The target was the ribonuclease P protein component of Staphylococcus aureus.

Target sequence: MLLEKAYRIKKNADFQRIYKKGHSVANRQFVVYTCNNKEIDHFRLGISVSKKLGNAVLRNKIKRAIRENFKVHKSHILAKDIIVIARQPAKDMTTLQIQNSLEHVLKIAKVFNKKSK

Starting binder: DVERALYDGLLIAIDFFRHANAFAMALDRENAIEASEETRRYSEPLNAYFDATEAKVRAATSLDELIDLFNDFMFEMMDGPDSEDFSDEFFNQ

Folding the sequences together gives this model.
């Protein structure tokens, strides 16, 4: 199999680099790790929604909301490695609330470029 | 050497998620935000899971066992194989 998922973070070496050289921020619903990466021209995304948070329907709702948020903002997200980790309070949120919380925490993480022309 | 790399990498991945869990709760405390009892009861089983998984890693005796532990951990914690689509096509429009 030769398909490559260029936007996805899952390798052990990626966790090591992000943990050692990256930055972490959080709000009430998410923890976000970011790390500069000179070898990419667009963001790479890792999503963590633990099985202990809820059933598959709930977890897929949260994962999908995160992916859609990054797709909507794709042209405004810096070329960094980004890991988004859902916290327990995310389980009770609507999709719109998840999107609003993501925009909030991603601004804190400084992953949006300053484009406003 | 492959076995050692997987062993070390898995311990780092466990510590990464342990740090994420602890960091978020510590930040809430610094901002005078009390974690609910429900949130703590969620976080404590996660910490127990991290500790148990680490113990299994340190006790592992074969590469196959480490591969199984890694796959189980990543499936538990990450966007797993049945996660839809991080392909370039999803993000390319």
């Amino acid at each position: 199999m030769l398909l490559e998922k260029a936007y996805r973070i899952k390798k052990n070496a990626d966790f090591q680099r992000i943990y050692k050289k990256g930055h972490s921020v959080a709000n009430r619903q998410f923890v976000v790790y970011t790390c500069n990466n000179k070898e990419i021209d667009h963001f790479r995304l890792g999503i963590s929604v633990s099985k202990k948070l809820g059933n598959a329907v709930l977890r897929n709702k949260i994962k999908r909301a995160i992916r859609e948020n990054f797709k909507v903002h794709k042209s405004h997200i810096l070329a960094k490695d980004i890991i988004v980790i859902a916290r327990q309070p995310a389980k009770d949120m609507t999709t719109l609330q998840i999107q609003n919380s993501l925009e909030h925490v991603l601004k804190i993480a400084k992953v949006f470029n300053k484009k406003s022309k | 050497d492959v076995e050692r790399a997987l062993y070390d990498g898995l311990l780092i991945a466990i510590d990464f998620f342990r740090h994420a869990n602890a960091f978020a709760m510590a930040l809430d405390r610094e901002n005078a935000i009390e974690a609910s009892e429900e949130t703590r009861r969620y976080s404590e089983p996660l910490n127990a899971y991290f500790d148990a998984t680490e113990a299994k890693v340190r006790a592992a005796t074969s590469l196959d066992e480490l591969i199984d532990l890694f796959n189980d951990f990543m499936f538990e914690m990450m966007d797993g194989p049945d996660s839809e689509d991080f392909s370039d096509e999803f993000f390319n429009q």

All structures and changes in binding described here were computed, not measured.

## Mutant 1

The first mutant had glycine in place of Asp79 and tyrosine in place of Phe86, both in a binder loop. Asp79 had formed a salt bridge with target Lys63, while Phe86 lay against target Arg8, Leu45, Ile47 and Arg67. The modelled interaction got stronger, and this became the parent sequence.

Gly79 made backbone hydrogen bonds to target Val49, Arg59 and Lys63, and Tyr86 kept both arginine contacts. Glycine's flexibility may have let the backbone approach the target, though neither substitution was tested alone.

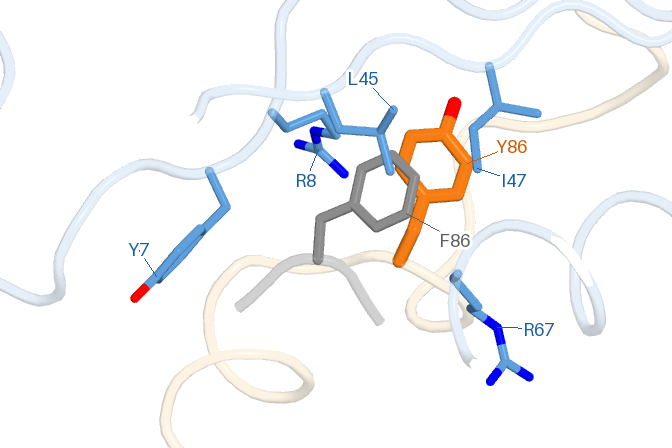
Tyrosine (orange) in place of binder Phe86 (gray), with target residues including Arg8, Ile47 and Arg67 in blue. Here and below, any dashes link polar atoms that lie close in one sampled model; only those that persist from model to model count as bonds in the text.

## Mutant 2

Next came isoleucine in place of Met78, and glutamate in place of both Tyr86 and Asp88. On the target, Met78 had touched Ile47, Ser48 and Lys63; Tyr86, Arg8 and Arg67; and Asp88, Lys5 through Tyr7. The combination was predicted to weaken binding greatly.

The binder shifted and the glutamates found salt bridges, but Ile78 kept only a backbone hydrogen bond. The added charge pairs probably could not compensate for lost packing.

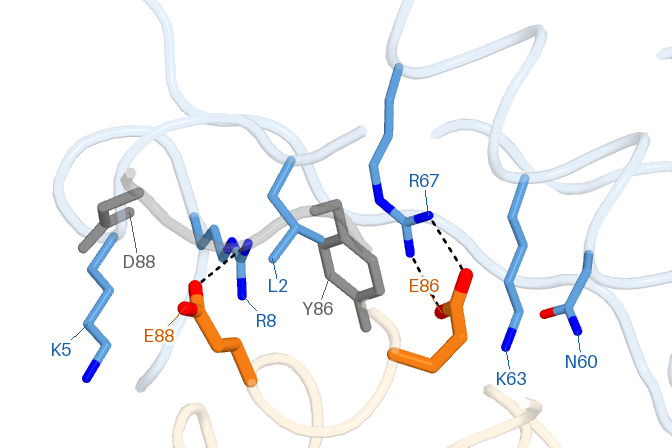
Glutamates in place of binder Tyr86 and Asp88, with the parent overlaid on the new pose and target Arg8, Lys63 and Arg67 shown.

## Mutant 3

Tyrosine went in place of Glu38, a residue of the binder's second helix that had paired with target Arg28 and touched Gln88 and Pro89. This mutant was expected to be a weaker binder.

Tyr38 still met target Gln88 and Pro89, but a neutral ring cannot form a salt bridge, which may explain the decline.

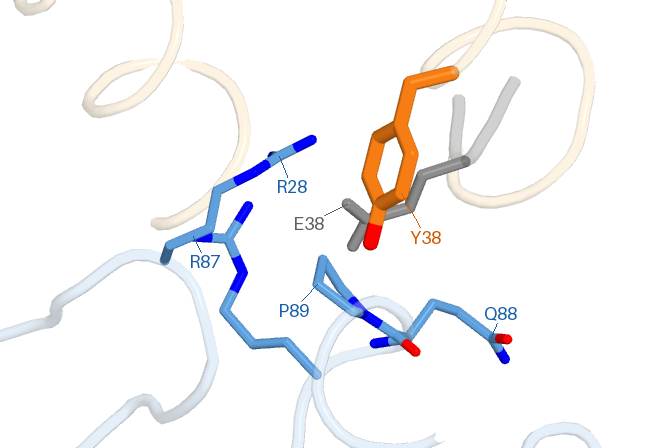
Tyrosine in place of binder Glu38, with target Arg28, Gln88 and Pro89.

## Mutant 4

This mutant carried glutamate in place of Asp82, a binder loop residue without a consistent partner. Predicted binding was essentially unchanged, and the parent stayed.

The longer side chain formed salt bridges with target Lys63 and Arg67. Contacts lost near the binder's C terminus may have offset them.

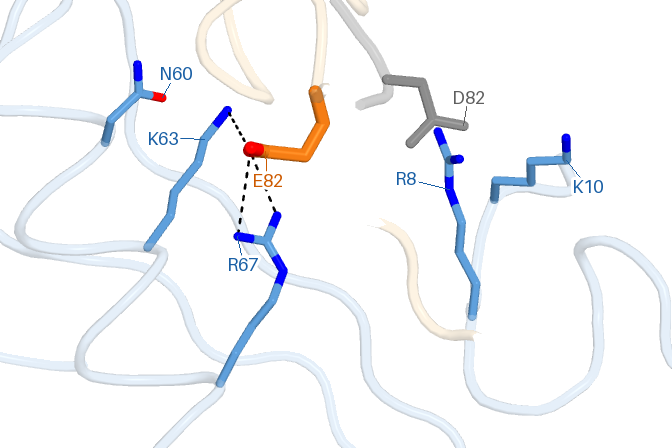
Glutamate in place of binder Asp82, with target residues including Lys63 and Arg67.

## Mutant 5

The binder received leucine in place of Ile12, histidine in place of Asp15 and glutamine in place of Phe70. These helical positions had contacted target Gln16, Tyr19 and Asn12, respectively. The modelled interaction got weaker.

Each new residue kept the same partner, with Gln70 hydrogen bonding where the ring had packed. The contacts offered no clear explanation.

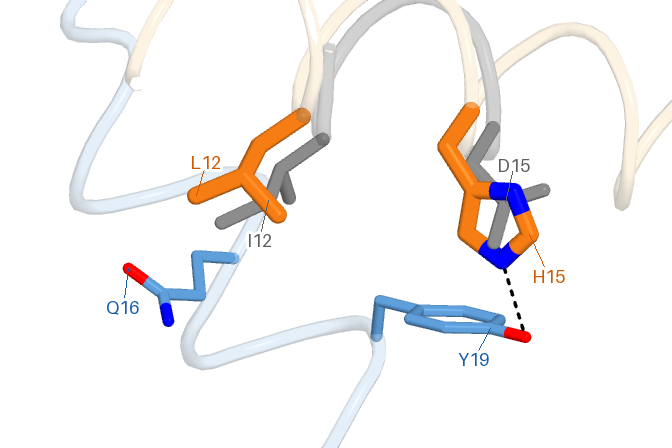
Leucine in place of binder Ile12 and histidine in place of Asp15, with target Gln16 and Tyr19.

## Mutant 6

Here the binder had threonine in place of Ile12, alanine in place of His19 and phenylalanine in place of Asp88. Ile12 had touched target Gln16, His19 target Tyr19 and Tyr33, and Asp88 target Lys5 through Tyr7. Together they were predicted to weaken binding.

Thr12 retained its contact, Phe88 only grazed target Lys10, and Ala19 no longer reached target Tyr33. Losing histidine's packing and hydrogen bond there was a plausible cause, but was not isolated.

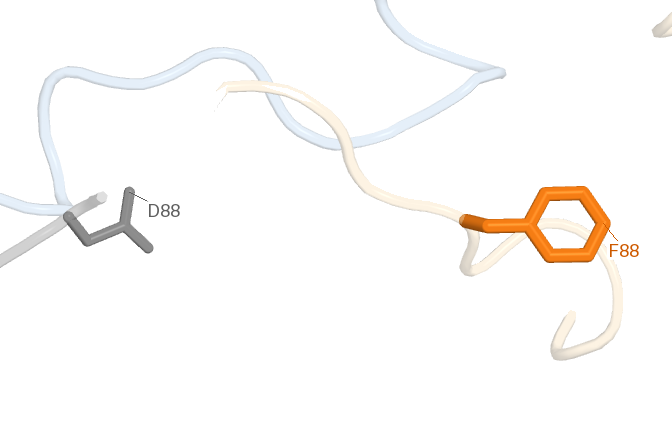
Phenylalanine in place of binder Asp88, with the parent overlaid on the new pose.

## Mutant 7

Phenylalanine went in place of Leu27, which had rested against target Ala26 from the binder's first helix. The substitution was predicted to strengthen binding and joined the parent sequence.

The ring spanned target Ala26, Asn27 and Arg28. It may have fitted this edge better than leucine, though the wider reach was not necessarily the reason.

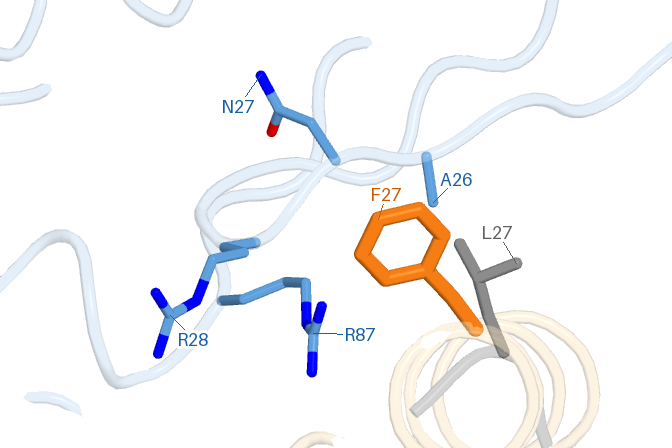
Phenylalanine in place of binder Leu27, with target Ala26, Asn27 and Arg28.

## Mutant 8

Asparagine in place of Phe17 was combined with glutamate in place of Gln93. Binder Phe17 had packed against target strand residues Ser48 and Ile85, while the terminal Gln93 brushed target Lys71. The mutant was expected to be a far weaker binder.

It could not be placed reliably on the target, so its contacts were uncertain. Putting a small polar group into the first helix's hydrophobic face seemed the likelier cause.

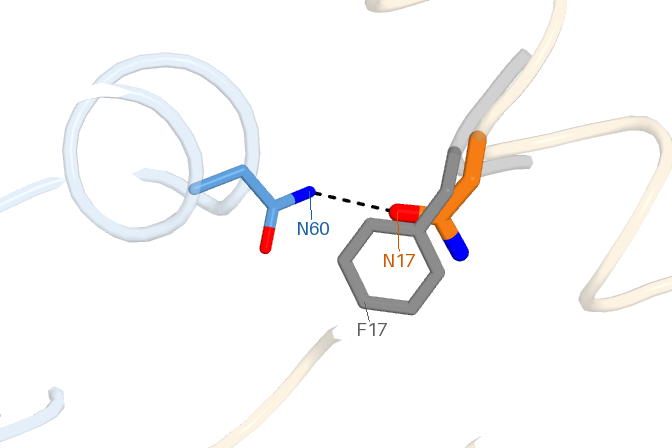
Asparagine in place of binder Phe17, with the parent overlaid on the new pose and target Asn60 shown.

## Mutant 9

This binder had arginine in place of Ala20 and valine in place of Phe91. Ala20 had sat against target Tyr33, and Phe91, in the last helix, against target Tyr7, Phe43, Phe70, Lys71 and Lys74. The modelled interaction got much weaker.

No dependable arrangement of the complex emerged. Arginine may have been too bulky for alanine's space, or valine too small to replace the ring.

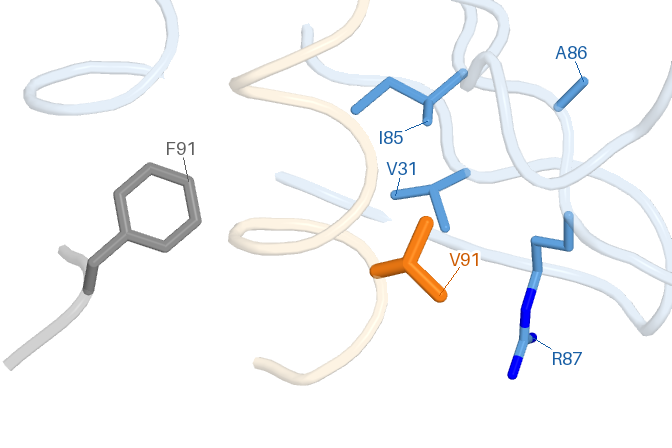
Valine in place of binder Phe91, with the parent overlaid on the new pose and target Val31, Ile85, Ala86 and Arg87 shown.

## Mutant 10

Isoleucine was tried in place of binder Phe27, which had covered target Ala26 through Arg28. Predicted binding held about level, and the parent kept phenylalanine.

Ile27 touched only target Ala26, suggesting that the ring's extra contacts were dispensable. New hydrogen bonds from binder Tyr42 to the target backbone may have compensated.

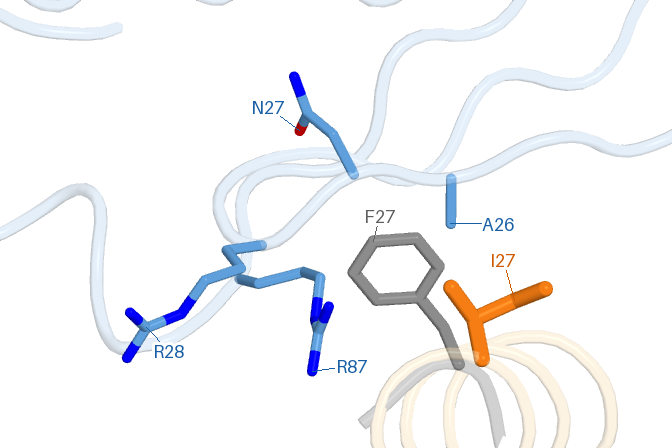
Isoleucine in place of binder Phe27, with target Ala26, Asn27 and Arg28.

## Mutant 11

Tyrosine went in place of both Phe23 and Phe75, helical binder residues that had touched target Ser24 through Ala26 and Lys51, respectively. The modelled interaction hardly changed, and neither substitution was kept.

Both rings held their partners, and Tyr23 added a hydrogen bond to the backbone of target Ser24. Packing lost at target Phe15 and Ile85 may have cancelled any benefit.

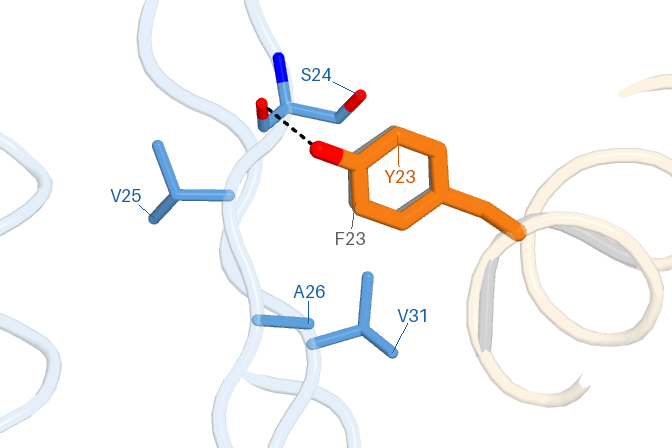
Tyrosine in place of binder Phe23, with target Ser24, Val25 and Ala26.

## Mutant 12

The only substitution was alanine in place of Gly80, a binder loop residue in glancing contact with target Lys51 and Lys63. It was predicted to weaken binding.

Ala80 skimmed target Lys63, while binder Gly79 lost its hydrogen bonds to target Val49 and Lys63. In this sequence background, the added methyl group may have disturbed the loop's shape.

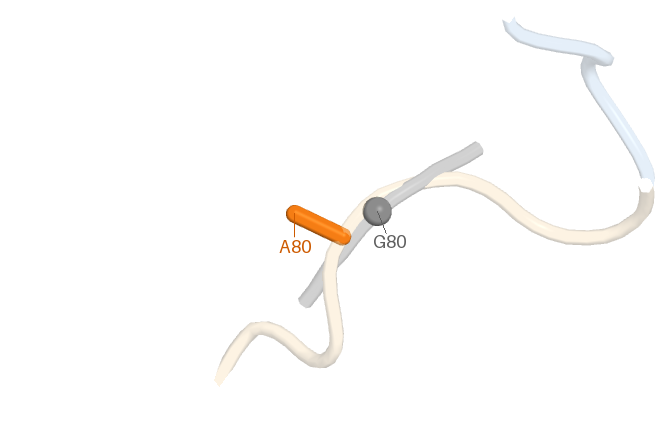
Alanine in place of binder Gly80.

## Mutant 13

Serine in place of Asp15 accompanied phenylalanine in place of Asp88. Binder Asp15 had hydrogen bonded to target Tyr19, and Asp88 had touched target Tyr7. The mutant was expected to bind about as well as the parent, which was retained.

The binder shifted, with Ser15 touching target Tyr19 without the hydrogen bond and Phe88 lying against target Lys10, Lys11, Asn12 and Phe15. Neither aspartate appeared essential, which pointed toward binder positions 12 or 19 for the decline in mutant 6.

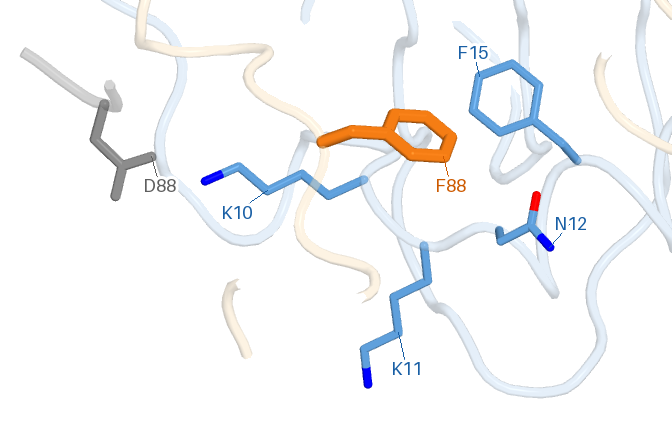
Phenylalanine in place of binder Asp88, with the parent overlaid on the new pose and target Lys10, Lys11, Asn12 and Phe15 shown.

## Mutant 14

The binder took glutamate in place of Pro45, arginine in place of Phe75 and alanine in place of Gly80. Pro45, in the second helix, had lacked a steady partner; Phe75 had leaned on target Lys51; and Gly80 had grazed target Lys51 and Lys63. The modelled interaction got much stronger, making this the parent sequence.

In a shifted pose, Glu45 formed a salt bridge with target Lys52. Arg75 scarcely reached target Lys51, but the backbone of Ala80 hydrogen bonded to it. Charge pairing and removal of a proline from a helix may both have helped, though no single substitution could be credited. Since Ala80 alone had been unfavorable, its effect was probably outweighed or altered by the others.

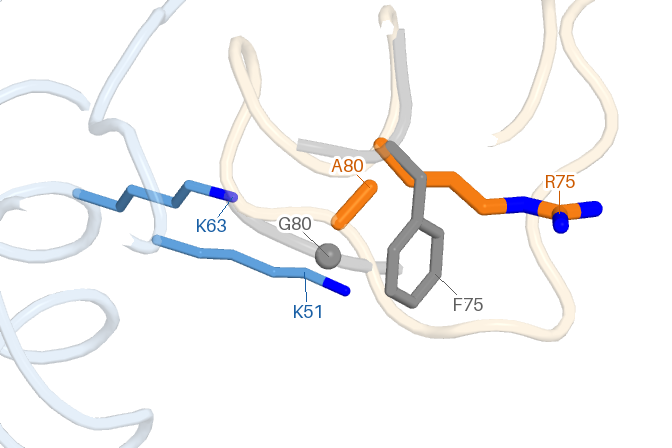
Arginine in place of binder Phe75 and alanine in place of Gly80, with target Lys51 and Lys63.

## What the predictions favored

Mutant 14 was the best design overall, predicted to bind far more strongly than the start. It carried Glu45, Arg75 and Ala80 along with the earlier Phe27, Gly79 and Tyr86.

Final binder: DVERALYDGLLIAIDFFRHANAFAMAFDRENAIEASEETRRYSEELNAYFDATEAKVRAATSLDELIDLFNDFMREMMGAPDSEDYSDEFFNQ

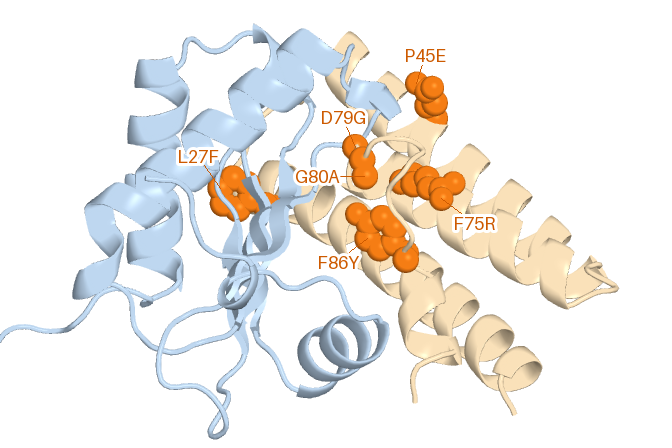
The final complex, with the target pale blue, the binder pale orange and side chains that differ from the start as orange spheres.

The predictions favored a largely hydrophobic first helix against the target's strands. Binder Phe16 and Phe17 covered target Ile85, His19 and a small Ala20 met target Tyr33, and an aromatic residue at 23 lay beside phenylalanine or isoleucine at 27. Further along, they favored binder Met78 against target Ile47 and Ser48, followed by a glycine whose backbone bonded to target Val49. Around this core, acidic binder residues at 28, 38, 45 and 76 paired with target Arg87, Lys91 and Lys52.

On the binder, the predictions argued against tyrosine at 38 and against alanine at 80 on its own. With less certainty, because they came in combinations, they also disfavored asparagine at 17, alanine at 19, arginine at 20, isoleucine at 78 and valine at 91, although Phe91 had left the interface in the final pose. Extra salt bridges did not by themselves improve predicted binding, and were best added with the hydrophobic packing left intact.